The target is an RNA-binding protein from a Candidatus Diapherotrites archaeon.

Target sequence: MCKVLVGKIVAIDGEFAIVDFRIAQKKAINKIANARLNDFVMVKGNLILEVLEKRQGKEMIEAQLQLARTEKKAKKKA

Starting nanobody, numbered sequentially along the chain: QVQLVETGGGLVQPGGSLRLSCTASGFTSSDDLMTWYRQAPGKQRELVAVIFYELGWENYTDSVRGRFTISRDNTKNMVYLQMNSLKPEDTAVYYCNVLGSGSWGQGTQVTVSS

Predicted starting complex, target first:
């Protein structure tokens, strides 16, 4: 089951784009969304689903990053 | 200013369930990110769940994923956290919040103990 993640477009390459999730970058299919450089996007698996409004995209990435930091602390204590 | 009141906490055995409720008074927008945080004794408050209602986006820490479900009822200005398969590690005071608001309620205590 693939999570829906939020990231920022940092490069466009034909039907593909490079999406920056802050802790990793991944190549994703841009054929449906047609996102542009610096857009914030929702991604499921390797498919870009939707372009987000900039303010909300920034807030969603920050929330996603906070959730990831919580998980790193828990794993270190294990 | 948004005022938040958390209810639904209690003492429960491992494997049990609780449903937390958050009543928001004041103005919230359907495009606000509503959150649940928790704070265990001696630890910093940490984000565990977030919902963006308008896009149907929700996310969780991996430690609660599949066990906890955040939801929002905009008609009642309510946010919920359904907690299933509770573990002792889930023991904490739970707070709801509007992401970035800086306003906190008193929270609701959840204690998971055999």
């Amino acid at each position: 089951m693939c999570k829906v993640l939020v990231g920022k477009i940092v490069a466009i390459d034909g039907e593909f784009a490079i999406v920056d999730f802050r802790i990793a970058q991944k190549k994703a299919i841009n054929k449906i969304a047609n996102a542009r450089l610096n857009d914030f996007v929702m991604v499921k698996g390797n498919l870009i689903l939707e372009v987000l409004e900039k303010r909300q995209g920034k807030e969603m990435i920050e929330a996603q990053l906070q959730l990831a930091r919580t998980e790193k602390k828990a794993k270190k204590k294990a | 200013q948004v005022q938040l009141v958390e209810t639904g906490g209690g003492l429960v055995q491992p494997g049990g369930s609780l449903r937390l409720s958050c009543t928001a008074s004041g103005f919230t927008s359907s495009d606000d990110l509503m959150t649940w945080y928790r704070q265990a004794p001696g630890k910093q408050r940490e984000l565990v769940a977030v919902i963006f209602y308008e896009l149907g986006w929700e996310n969780y820490t991996d430690s609660v994923r599949g066990r906890f479900t955040i939801s929002r009822d905009n008609t009642k200005n309510m946010v919920y956290l359904q907690m299933n398969s509770l573990k002792p590690e889930d023991t904490a005071v739970y707070y709801c919040n509007v992401l970035g608001s800086g306003s906190w309620g008193q929270g609701t205590q959840v204690t998971v103990s055999s």

All structures, and all verdicts on whether an edit helps, harms or preserves binding, are computed rather than measured.

The first step makes D31S in CDR1 and L55V in CDR2. The binder's Asp31 forms a salt bridge with target Arg55 and a hydrogen bond to Gln56, while its Leu55 rests on target Met42. Compared with the starting design, the edited binder shows a predicted gain in affinity and becomes the running best. Ser31 only grazes Gln56, but Val55 meets both Met42 and target Leu52. A better hydrophobic fit may outweigh the lost polar contacts, though neither edit is tested alone.

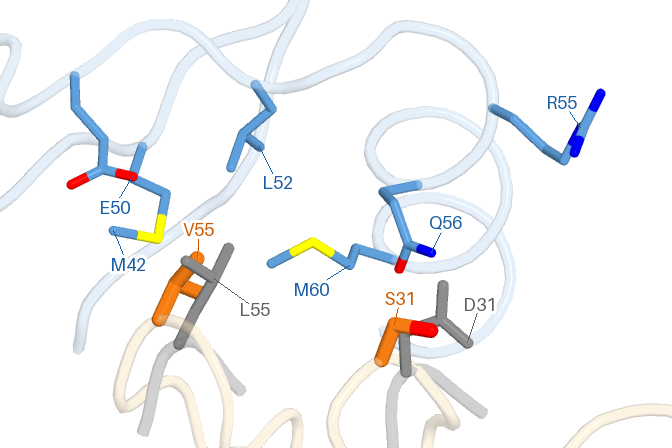
L55V and D31S near target Met42, Leu52, Arg55 and Gln56, with old side chains gray, new ones orange and target residues blue. Here and below, any dashes link polar atoms that lie close in one sampled model; the text counts only contacts that most of the models share.

Next comes F52N in CDR2, where the binder's Phe52 lies against Gln56 and Met60 on a target helix. If this edit is introduced, binding is expected to weaken sharply. The variant cannot be placed reliably on the target. An amide may suit this spot poorly, but there are no contacts to confirm that.

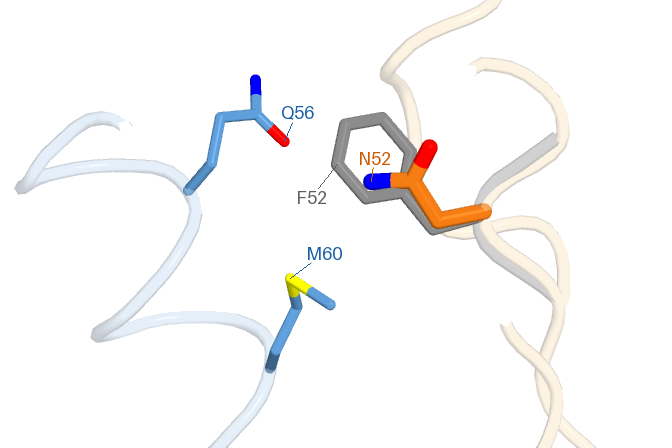
F52N, overlaid on the earlier pose, with target Gln56 and Met60.

F52G removes the same ring from target Gln56 and Met60, while L99M replaces a CDR3 leucine touching target Glu59 and Ala63. The pair makes predicted binding much weaker. No dependable pose emerges; glycine may loosen CDR2, but either edit could be responsible.

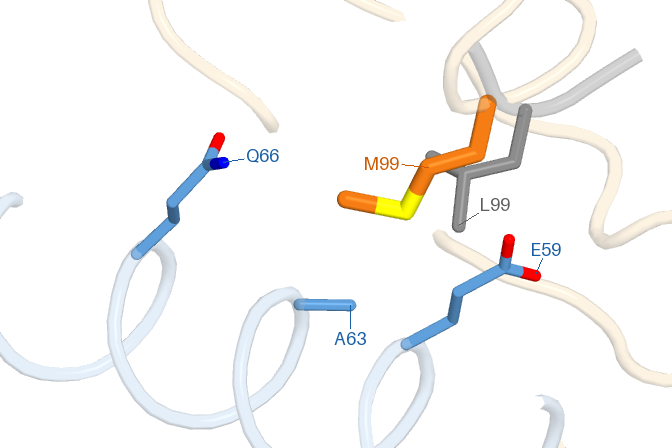
L99M beside target Glu59, Ala63 and Gln66.

Another step combines F52M, again opposite target Gln56 and Met60, with E54K, at a CDR2 position without a steady partner. If these edits are made, binding is predicted to be better, and both are carried forward. Met52 keeps the ring's partners, Lys54 finds none, and framework Thr61 gains contact with target Leu67. Flexible methionine may settle more easily against the helix, although the charge reversal could also contribute.

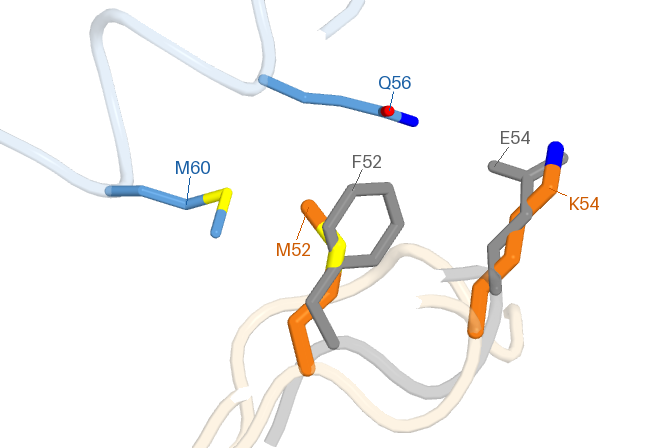
F52M and E54K with target Gln56 and Met60.

M52S then shortens the methionine lying on target Gln56 and Met60. Of the two, the running best and the variant, neither is the clearly better binder in the model, so Met52 stays. Ser52 merely brushes Gln56, while binder Ser31 gains a hydrogen bond to target Glu59, which may compensate. Bulk at position 52 thus seems dispensable here, and lost packing alone does not explain the asparagine result.

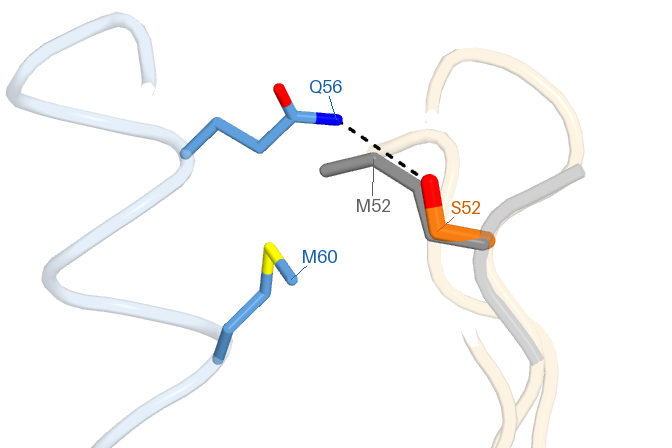
M52S opposite target Gln56 and Met60.

In CDR3, L99W replaces a leucine that now touches only target Glu59. In comparison to the running best, the binder carrying L99W shows a gain in computed affinity, and the edit is kept. Trp99 spans target Glu59, Glu62, Ala63 and Gln66, and binder Ser31 gains a hydrogen bond to Glu59. The broad indole probably suits this stretch of helix because it can cover the small alanine and the nonpolar stems of its neighbours.

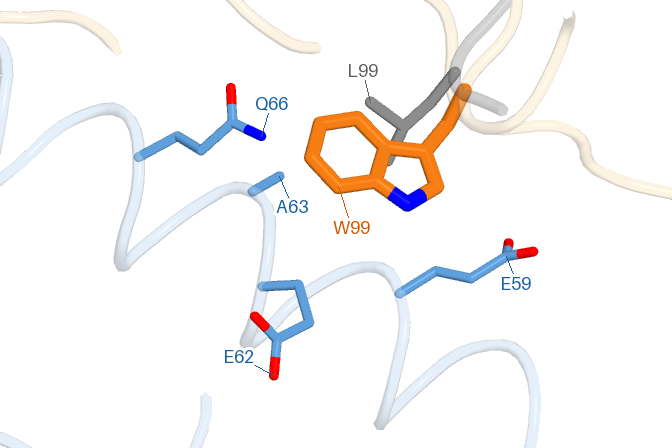
L99W against target Glu59, Glu62, Ala63 and Gln66.

V55T and W57Y both alter CDR2. Binder Val55 touches target Met42, Leu52 and Met60; binder Trp57 lies on target Val4, Val6, Met42 and Met60 and hydrogen-bonds to the Val4 backbone. If both edits are introduced, modelled binding weakens greatly. Thr55 retains only Met42, while Tyr57 loses Met42 and the hydrogen bond. This greasy patch seems to prefer nonpolar cover and the indole's well-placed NH, though the two effects cannot be separated.

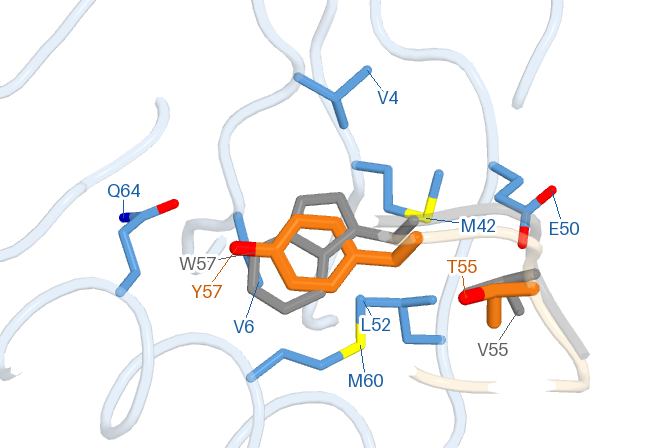
W57Y and V55T among target Val4, Val6, Met42, Leu52 and Met60.

The next pair is S31D and V55A. Binder Ser31 hydrogen-bonds to target Glu59, and Val55 sits on the target's Met42, Leu52 and Met60. These edits make computed binding far weaker. The pose shifts, and neither new residue holds a steady contact. Alanine may be too short to reach the patch, and aspartate may be repelled by Glu59.

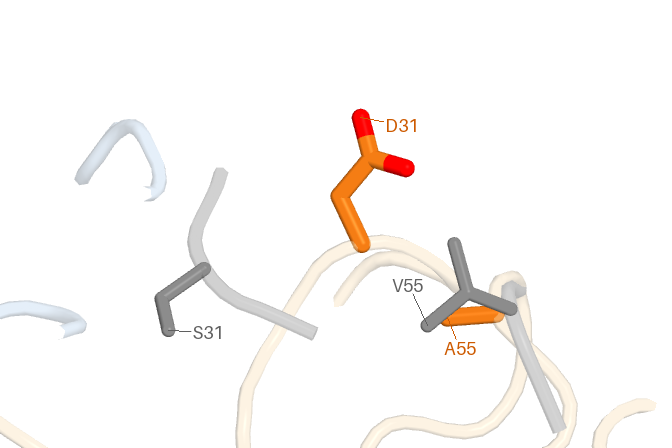
V55A and S31D, with the old binder overlaid on the new pose.

L33T changes a CDR1 leucine touching target Glu59, and W99I changes the tryptophan covering target Glu59, Glu62, Ala63 and Gln66. If both are made, binding is expected to be much poorer. The model finds no convincing placement. Two shorter, beta-branched side chains plausibly cover too little of the helix.

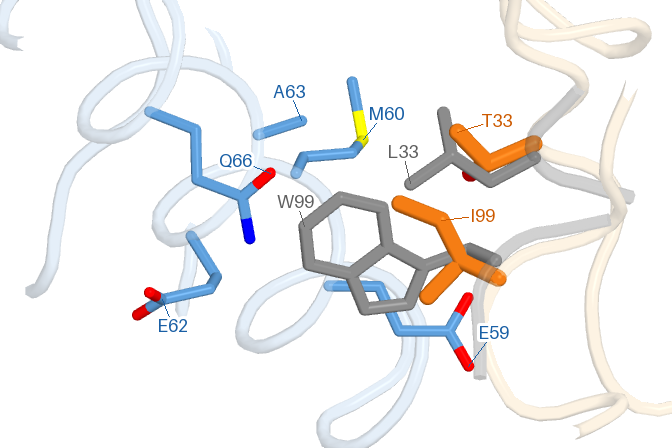
W99I and L33T with target Glu59, Met60, Glu62, Ala63 and Gln66.

S31N exchanges the CDR1 serine that hydrogen-bonds to target Glu59. Between the running best and this variant, the prediction favors neither, and Ser31 remains. Asn31 gives up the bond and only skims target Gln56. The bond is apparently worth little, perhaps because water can satisfy the same groups.

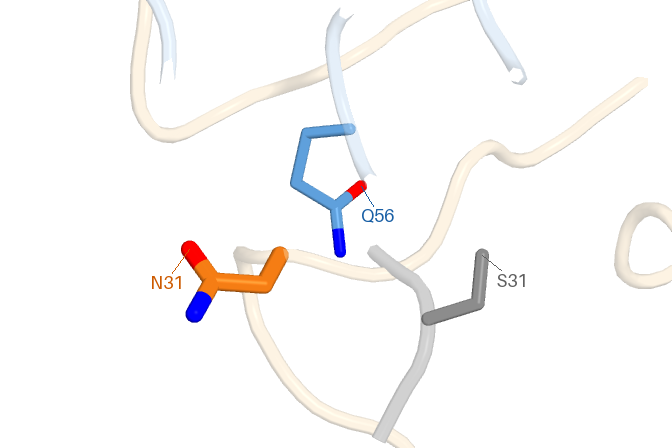
S31N near target Gln56, with the old binder overlaid on the new pose.

V50T alters a CDR2 valine resting on target Leu67, and W99K replaces the indole lying along the helix from target Glu59 to Gln66. Relative to the running best, this binder shows a large predicted loss of affinity. Lys99 still touches Glu59 and forms a salt bridge with target Glu62, while Thr50 hardly reaches target Ala63 and Leu67. Binder Asp62 gains a salt bridge with target Lys3, but binder Ser31 and Thr61 lose their contacts with Glu59 and Leu67 respectively. The new charge pairs apparently cannot repay the lost packing.

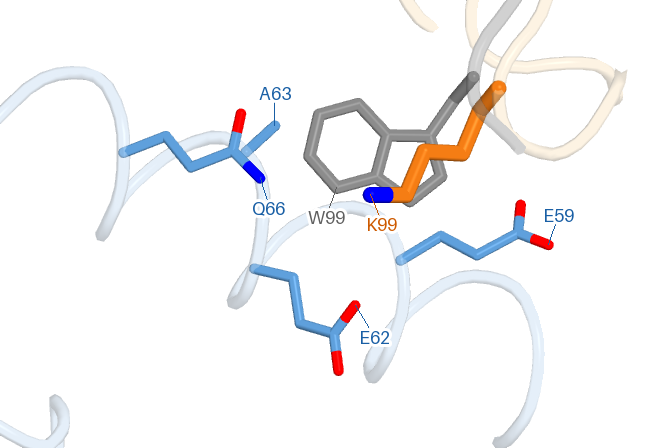
W99K facing target Glu59, Glu62, Ala63 and Gln66.

E58T in CDR2 and G102T in CDR3 change residues with no lasting target contact. If they are introduced, binding is predicted to improve, so both join the running best. Neither threonine engages the target steadily. Framework Gln44 gains a hydrogen bond to target Lys73, while binder Ser31 loses its bond to Glu59. These contacts do not readily explain the gain; an effect on loop shape or charge is possible.

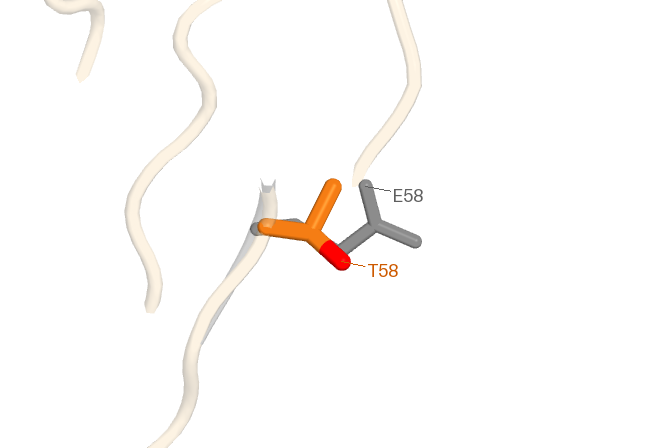
E58T in the binder.

V50F and W99L change the valine on target Leu67 and the tryptophan over target Glu59, Glu62, Ala63 and Gln66. Together they make modelled binding far weaker. No trustworthy pose results. Phenylalanine may crowd the helix, and leucine undoes an edit that helped on its own.

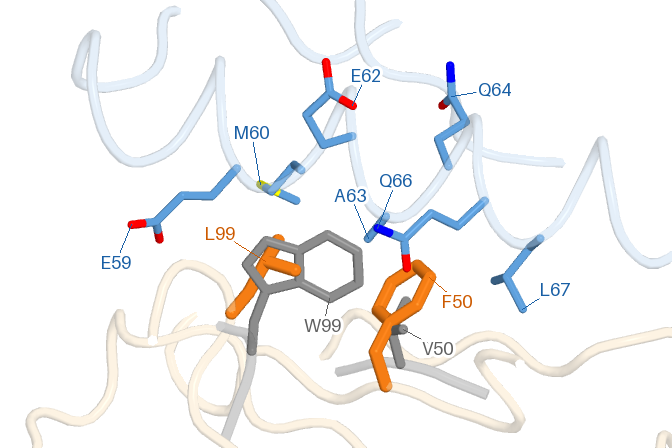
W99L and V50F with target Glu59, Glu62, Ala63, Gln66 and Leu67.

W99L is now paired with M52Y, replacing that same indole along with the methionine on target Gln56 and Met60. If these edits are made, binding is expected to be far poorer. Tyr52 keeps both partners, but Leu99 reaches only target Glu59 and Ala63. Binder Leu33 picks up Met60, whereas binder Val55 loses it and Val50 leaves target Leu67. Reduced coverage at position 99 is a likely cause, though tyrosine may share the blame.

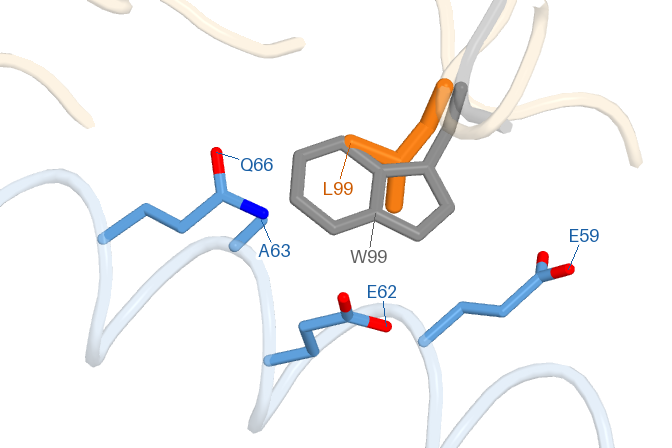
W99L beside target Glu59, Glu62, Ala63 and Gln66.

V50L and N59Y edit two CDR2 residues that both lean on target Leu67. Of the two designs, the better predicted binder is the running best, by a wide margin. The variant's placement is too uncertain to read contacts from. There may be too little room around Leu67 for larger side chains.

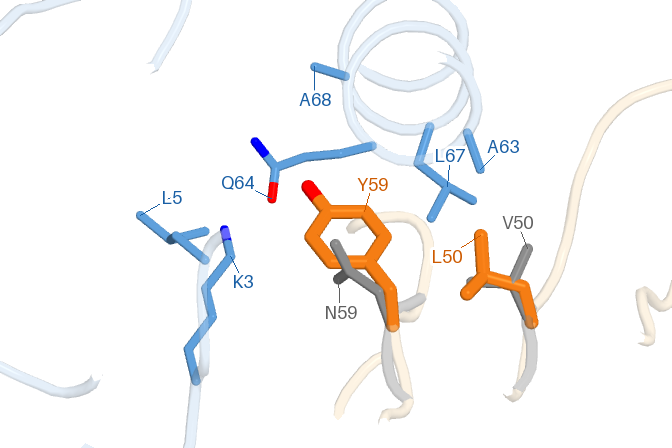
N59Y and V50L, overlaid on the earlier pose, near target Lys3, Ala63, Gln64 and Leu67.

L33D and N59L replace the CDR1 leucine on target Glu59 and the CDR2 asparagine on target Leu67. Against the running best, the binder carrying them shows a steep loss of computed affinity. Its pose is unresolved. Aspartate would bring a negative charge close to Glu59, a plausible penalty, although Leu59 may also fit badly.

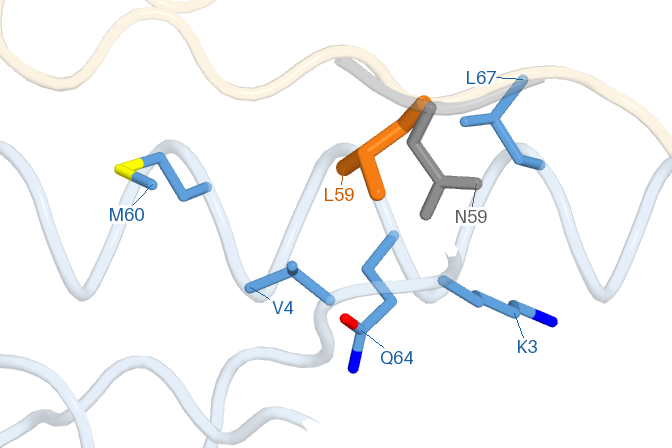
N59L, overlaid on the earlier pose, near target Lys3, Val4, Gln64 and Leu67.

N59R changes only the asparagine on target Leu67. If it is introduced, predicted binding weakens severely. Arg59 leaves Leu67 to hydrogen-bond with the backbone of target Val4. Binder Val50 slides from Leu67 to target Ala63, and binder Val55 loses target Leu52 and Met60. The long side chain seems to buy one bond at the cost of the surrounding hydrophobic fit.

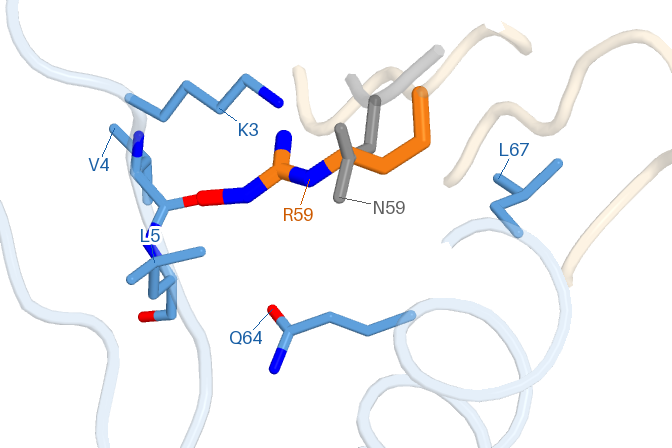
N59R with target Lys3, Val4, Leu5, Gln64 and Leu67.

L33W and V50I enlarge the binder residues touching target Glu59 and Leu67 respectively. The pair makes binding much weaker in the prediction. No reliable complex is obtained; crowding against the helix is a reasonable guess, but it cannot be pinned on either edit.

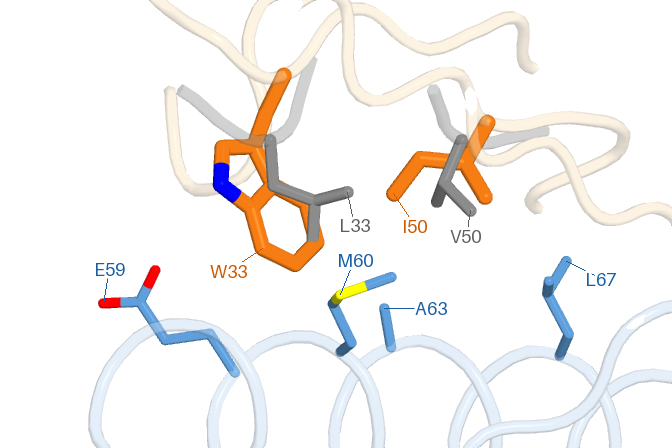
L33W and V50I near target Glu59, Met60, Ala63 and Leu67.

The best design overall carries D31S, F52M, E54K, L55V, E58T, L99W and G102T. Its interface is modelled with confidence, and it is predicted to bind far better than the starting nanobody.

Final sequence: QVQLVETGGGLVQPGGSLRLSCTASGFTSSSDLMTWYRQAPGKQRELVAVIMYKVGWTNYTDSVRGRFTISRDNTKNMVYLQMNSLKPEDTAVYYCNVWGSTSWGQGTQVTVSS

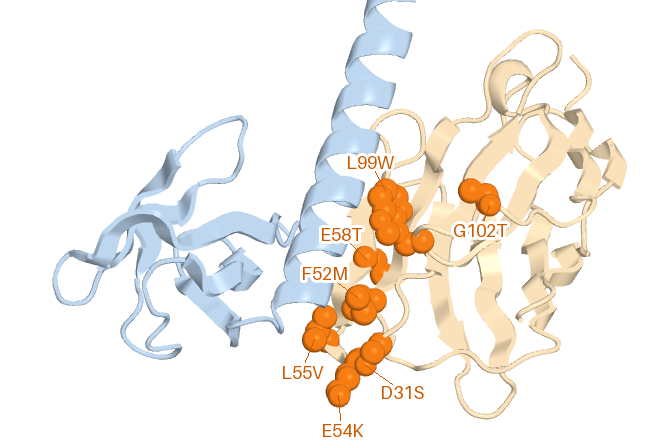
The whole final complex, with the target pale blue, the binder pale orange and side chains that differ from the start as orange spheres.

The predictions favor a binder that covers two adjoining target surfaces. On the hydrophobic patch of Val4, Val6, Met42, Leu52 and Met60, they favor a compact nonpolar residue at binder position 55 and tryptophan at 57, which adds a backbone hydrogen bond. Along the target helix from Gln56 to Leu67, they favor the binder's broad Trp99, the only gain traced to a single edit, supported by nonpolar Leu33, small Val50 and modestly sized Asn59. Framework Leu47, Glu46 and Gln44 extend the contact toward target Lys73. There is some latitude at binder position 52, which takes methionine or serine, and at 31, which takes serine or asparagine.

The predictions argue directly against asparagine at binder position 52 and arginine at 59. On the less certain evidence of paired edits, they also discourage replacing either interface tryptophan, putting alanine or threonine at 55, altering Leu33 or Val50, and placing acids near target Glu59. Overall, they favor preserving close packing over trading it for a new salt bridge or hydrogen bond.